The target is a Microbispora protein containing the C-terminal domain of translation elongation factor EFTu/EF1A.

Target sequence: MVAMTVRAKALITLYPPDKGGLTHELPFRTQSLVICAHTAREGRELDRPFQAAITADDEEPLVPGERLHVVTIATNDDDAADYLRPGLRFRLWCGHDVGNGIVSRRVI

Starting nanobody, numbered sequentially along the chain: QVQLQESGGGLVQAGGSLRLSCAASEHIFSQYFMGWFRQAPGKEREFVAAINRSGGSTYYADSVKGRFTISRDNAKRTQYLQMSSLKPEDTAVYYCAAFDLLQPVRLSELRVYWGQGTQVTVSS

Folding the sequences together gives this model.
């Protein structure tokens, strides 16, 4: 049995507070977020949630607002690789939807 | 119905420059991030560059930083990718993309609008 970490680079934003987002920054290394990957299969829209850590590439806090953040997503969910392909979208969730993103590439 | 139309692809020698354009509807330009992905033969599509609605924030893949510049002209509803110091490994079909990162997302809003693609070929 092999434990695997799935890693991908992505662009994210965090919604501003007046759009339901957080009222504070997240640390540049944020653990235990839920990423809700979005897919459409056979005419149905499906969400696939998995826990992940995200790390800002510039090592600056993740700030609510219009600013794009470049992050690395890391997860031990073996199925996540199918949902972390370039161009795919996802939501960020920590008790409620706090942001969303787009996958830029996988990291091997 | 949202439409993205790329132009400006072609054949260029290594070290050369090329500017890609992507025209989009007013709705896209007012609400969406604009960007570019590329796909070389036999490879996975990969992100190249993005620009926010105002043009104040840009992002580049590491492989193109310092060589490519994304910009936008809101009056013409067009984004541009200025490519310089082109290398053979930049050879790919380049796709214009639009996606919303700023609003709470219902399921139907989690999508990427794609152009049809424009070929860039960099000869050695």
């Amino acid at each position: 049995m092999v434990a695997m970490t799935v890693r991908a680079k992505a662009l994210i934003t965090l919604y501003p507070p007046d759009k339901g987002g957080l009222t504070h920054e997240l640390p540049f290394r944020t653990q235990s977020l839920v990423i809700c990957a979005h897919t459409a299969r056979e005419g149905r829209e499906l969400d696939r949630p998995f826990q992940a850590a995200i790390t800002a590439d510039d090592e600056e806090p993740l700030v609510p607002g219009e600013r794009l953040h470049v992050v690395t997503i890391a997860t031990n969910d073996d199925d996540a690789a199918d949902y972390l392909r370039p161009g795919l979208r996802f939501r960020l969730w920590c008790g409620h939807d706090v942001g969303n993103g787009i996958v830029s590439r996988r990291v091997i | 119905q949202v439409q993205l139309q790329e132009s400006g692809g072609g054949l260029v020698q290594a070290g050369g420059s090329l500017r890609l354009s992507c025209a989009a509807s007013e709705h896209i330009f007012s609400q969406y991030f604009m960007g570019w992905f590329r796909q070389a033969p036999g490879k996975e599509r990969e992100f190249v560059a993005a620009i926010n609605r105002s043009g104040g924030s840009t992002y580049y893949a590491d492989s193109v930083k310092g060589r490519f510049t994304i910009s936008r002209d809101n009056a013409k509803r067009t984004q541009y990718l200025q490519m310089s110091s082109l290398k053979p490994e930049d050879t790919a079909v380049y796709y214009c993309a639009a996606f919303d990162l700023l609003q709470p997302v219902r399921l139907s809003e989690l999508r990427v609008y794609w152009g049809q693609g424009t070929q860039v070929t960099v000869s050695s």

All structures and binding changes here were computed rather than measured.

## Design 1: L101Y/P104F

L101Y/P104F, both in CDR3, diminished predicted binding. The leucine had rested against target T13, L68, N100 and G101, with a backbone hydrogen bond to T13. Tyrosine still touched T13 but traded the rest for packing and a hydrogen bond with target E66. F104 only grazed target Y15 and K19, where proline had packed. Either change could have been responsible, and the starting nanobody remained the baseline.

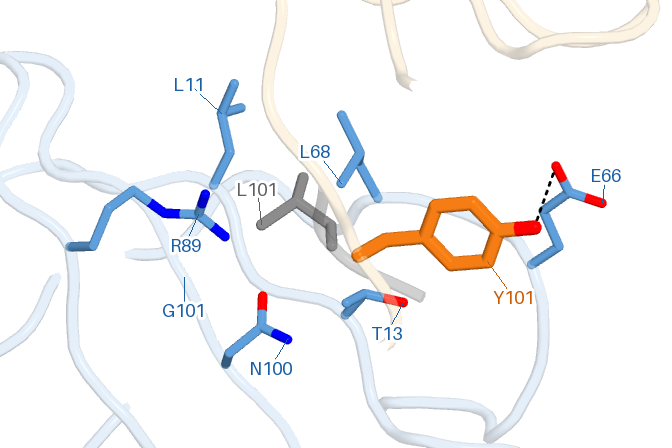
L101Y near target T13, E66 and L68, with the old side chain gray, the new one orange and target residues blue, as in all close-ups. The close-ups each come from a single predicted structure, whose polar contacts are dashed; the text goes by what most predictions agree on, which may be fewer bonds.

## Design 2: F99L/L110I

Applied to CDR3, F99L/L110I was predicted to be strongly detrimental and was dropped. The smaller L99 hardly reached target I102. L110 had lain against target R89 and R91, whereas isoleucine kept only R89. Thinner packing over these target strands may explain the loss.

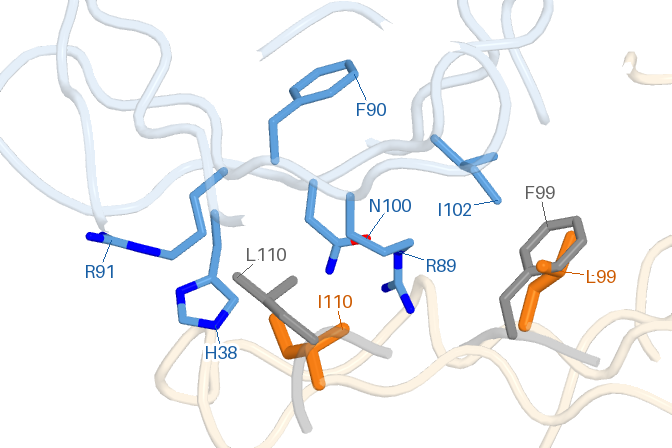
F99L and L110I with target R89, R91 and I102.

## Design 3: Q103K

With Q103K in CDR3, predicted affinity improved, and this became the baseline. The glutamine's backbone had hydrogen-bonded to target Y15 and N100. Lysine instead packed against Y15 and donated a hydrogen bond to the backbone of target K19. A long aliphatic chain ending in an amine probably suits a loop offering both an aromatic ring and backbone carbonyls.

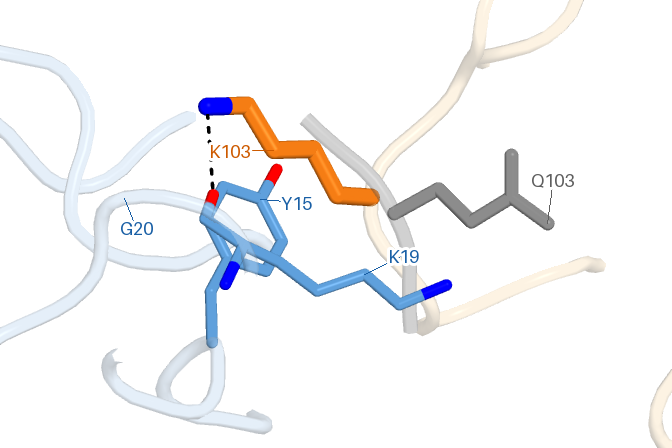
Q103K beside target Y15, K19 and G20.

## Design 4: F33P/V112A

F33P/V112A sharply reduced modelled binding and was discarded. In CDR1, proline still touched target L68, as phenylalanine had. In CDR3, alanine barely reached target R89, against which valine had packed. Binder L101 also lost its backbone bond to target T13. Lost bulk or proline's backbone constraint could each have contributed.

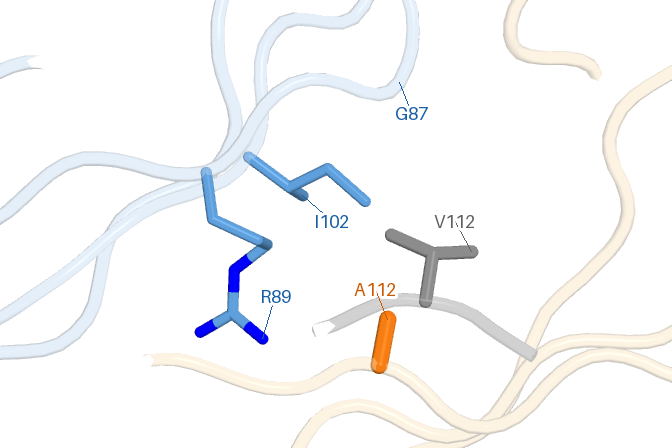
V112A with target G87, R89 and I102.

## Design 5: S108M/V112M

The CDR3 pair S108M/V112M was predicted to be detrimental, so the baseline stood. S108 had no stable partner, and methionine there merely brushed target H38. M112 kept valine's contact with target R89 and added I102, while framework F37 lost target P86. These contacts do not readily explain the decline.

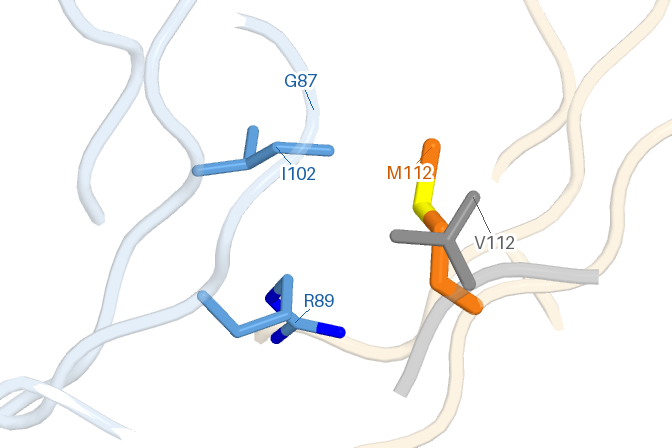
V112M with target G87, R89 and I102.

## Design 6: F99Y/L102H

Predicted affinity fell with F99Y/L102H, and neither CDR3 substitution was kept. Tyrosine lay against target I102 just as phenylalanine had. Histidine preserved the backbone bond to target N100 but gave up leucine's packing on target E66, and binder L101 lost its bond to target T13. The added polarity seems to have brought no compensating interaction.

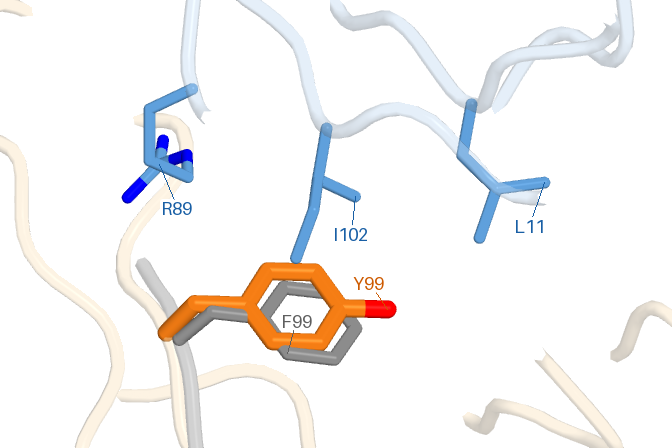
F99Y with target L11, R89 and I102.

## Design 7: Y59K/L101Y

Y59K/L101Y enhanced modelled binding, and both substitutions joined Q103K in the baseline. In CDR2, Y59 had packed on target L68 and hydrogen-bonded to its backbone. Lysine spread across target L11, L68 and V70 and formed a salt bridge with target D58. Y101 again exchanged leucine's contacts around target L68 for a hydrogen bond to E66, also touching T13 and P16. Binder N52 and S57 gained bonds to the backbone of target E66 and L68, respectively.

L101Y had also been part of the weaker first design, so its companions or the background evidently mattered. Neither substitution was tested alone.

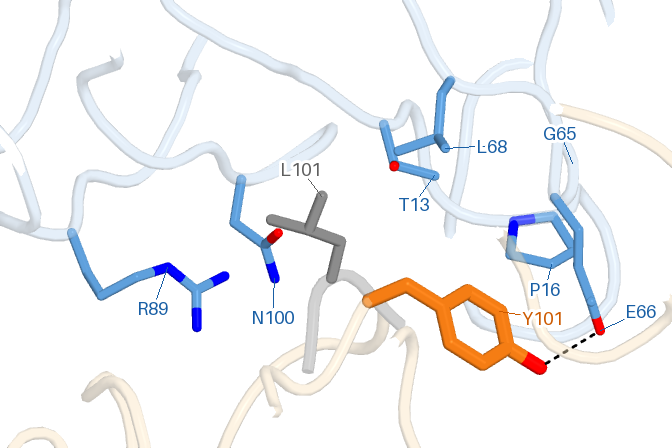
L101Y with target T13, P16, E66 and L68.

## Design 8: A50E

A50E in CDR2 was predicted to weaken binding and was not retained. Glutamate reached target L11 and L68, which alanine had scarcely touched, but placing a carboxylate against leucines probably carried a desolvation cost. Binder K59 also lost its salt bridge, and Y101 its hold on target E66.

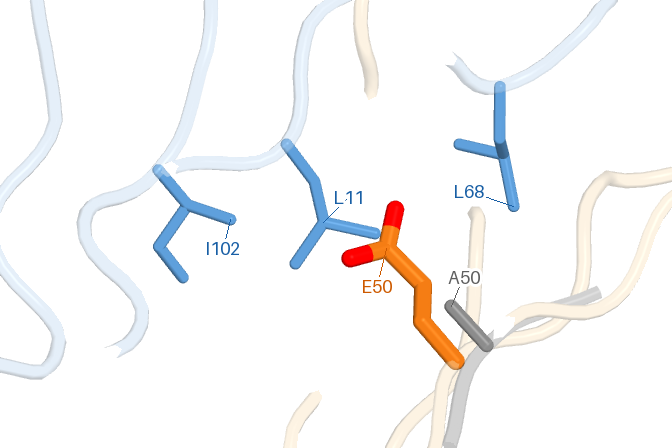
A50E facing target L11, L68 and I102.

## Design 9: A50M/D100N

With A50M/D100N, computed affinity rose, and the pair entered the baseline. Methionine extended from the small alanine site to target L68 and I102, plausibly filling this greasy space without glutamate's charge. In CDR3, asparagine lost the backbone bond that D100 had made to target R89, and K59's salt bridge disappeared too. Methionine offers the easier explanation, although the two substitutions were never separated.

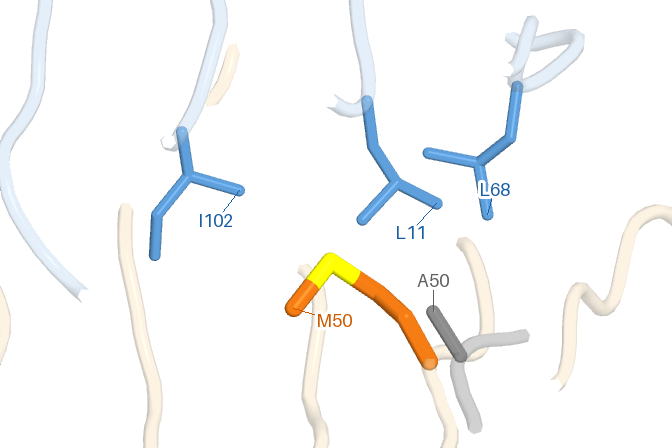
A50M facing target L11, L68 and I102.

## Design 10: F33D

F33D diminished predicted binding and was set aside. The CDR1 ring had by now settled against target T13, E66 and L68, whereas aspartate made no lasting contact. A short, negative side chain seems poorly matched to a leucine and a nearby glutamate.

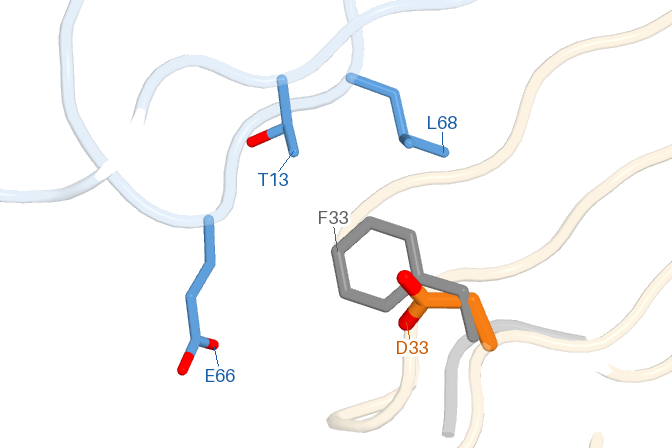
F33D near target T13, E66 and L68.

## Design 11: S57P/R111N

S57P/R111N was predicted to be severely detrimental, leaving the baseline unchanged. In CDR2, serine had touched target R67 and hydrogen-bonded to the L68 backbone. Proline, which has no hydrogen-bond donor, lost both contacts. In CDR3, asparagine replaced arginine's salt bridge to target E45 with a hydrogen bond to H38. Either loss could have been costly.

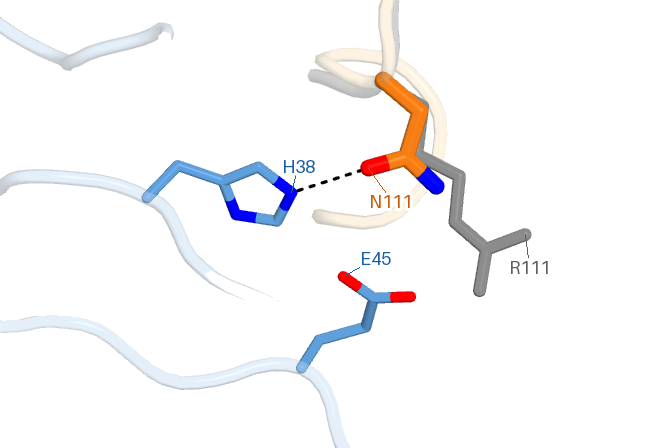
R111N with target H38 and E45.

## Design 12: I51V/F99L

Predicted affinity was roughly retained with I51V/F99L, which was not adopted. CDR2 position 51 only skimmed target L68 with either side chain, and L99 kept phenylalanine's contacts with target R89 and I102. This tolerance casts suspicion on L110I in design 2, though the baseline had since changed.

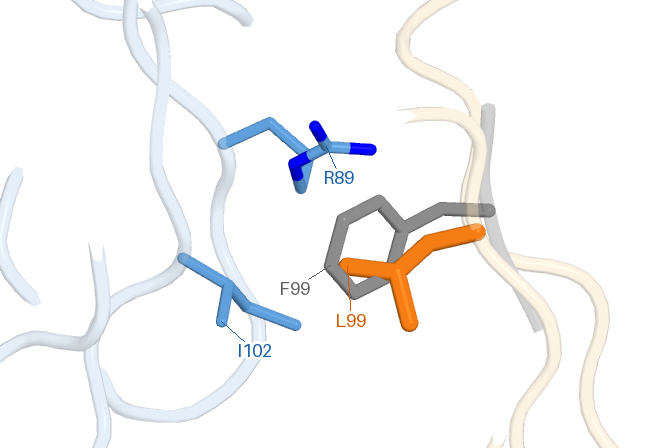
F99L with target R89 and I102.

## Design 13: F33M

F33M left modelled binding essentially unaffected, and phenylalanine stayed. Methionine gave up target E66 but still covered T13 and L68, suggesting that nonpolar bulk mattered more here than aromaticity.

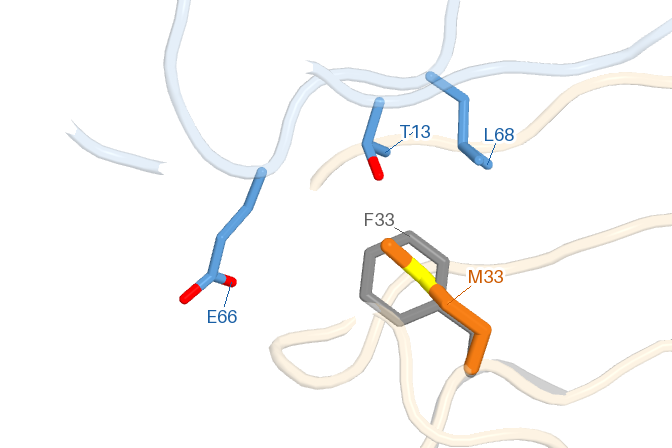
F33M near target T13, E66 and L68.

## Design 14: S57T/S108G

S57T/S108G was predicted to be highly unfavorable and was dropped. Threonine packed on target L68 but lost serine's bond to that backbone and its contact with R67, despite keeping a hydroxyl. Its extra methyl may have disturbed the geometry. Glycine also shed most of the contact that S108 now made with target E45, so the cause remained ambiguous.

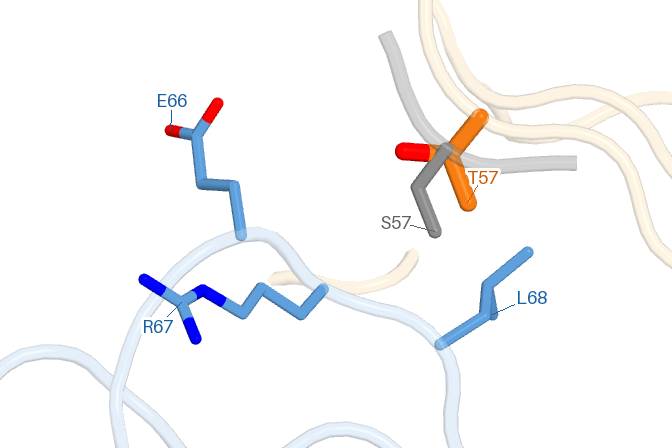
S57T beside target E66, R67 and L68.

## Design 15: S57W

Computed affinity dropped steeply with S57W, and serine was kept. Tryptophan packed against target R67 and L68, but the hydrogen bond to the L68 backbone vanished. Binder F33 also lost target T13, and M50 lost I102. All three replacements of S57 removed that bond and appeared in much weaker designs, suggesting a need for serine's small, well-placed hydroxyl.

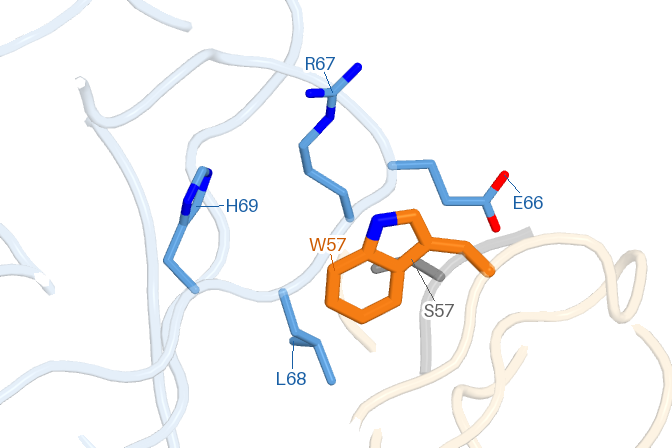
S57W beside target E66, R67 and L68.

## Design 16: F33L

F33L was about neutral for predicted binding and was not carried forward. Of phenylalanine's target partners, T13, E66 and L68, leucine kept only L68. Together with methionine and aspartate, this suggested that a sizeable hydrophobic side chain against L68 was sufficient.

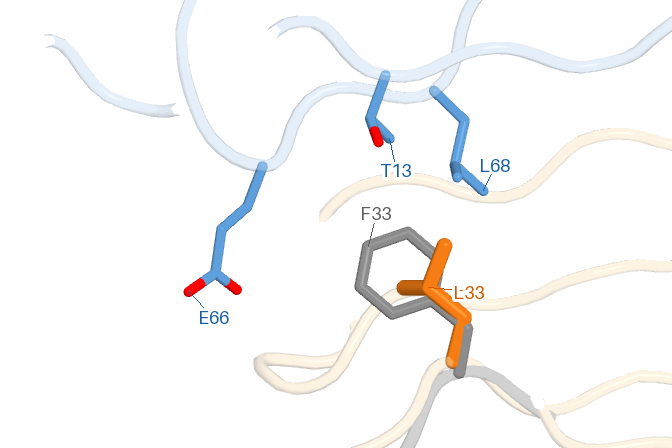
F33L near target T13, E66 and L68.

## What the target wants

The best was design 9, carrying A50M/Y59K/D100N/L101Y/Q103K. It was predicted to bind far better than the starting nanobody, with a confidently modelled interface.

Final sequence: QVQLQESGGGLVQAGGSLRLSCAASEHIFSQYFMGWFRQAPGKEREFVAMINRSGGSTKYADSVKGRFTISRDNAKRTQYLQMSSLKPEDTAVYYCAAFNYLKPVRLSELRVYWGQGTQVTVSS

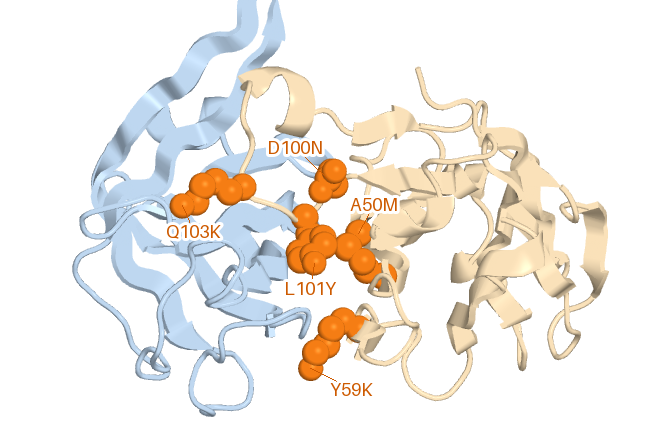
The final complex, with the target pale blue, the binder pale orange and side chains that differ from the start as orange spheres.

The predictions favor nonpolar cover for target L11, L68 and I102. On the binder, that means phenylalanine, methionine or leucine at 33, methionine at 50, lysine's long stem at 59, and phenylalanine or perhaps leucine at 99. Along the target's E66–L68 loop, they favor precise polar contacts, especially from binder S57, accompanied by N52, R53 and Y101. Lysine is preferred to glutamine at binder 103, beside target Y15.

The models also support keeping binder L110 and V112 against target R89, and R111 paired with target E45, although these were only changed in pairs. Framework F37, E44, F47 and W114 contributed contacts but went untested. The predictions argue against acidic side chains at binder 33 or 50, and against replacing S57 with anything bulky or unable to keep its hydrogen bond.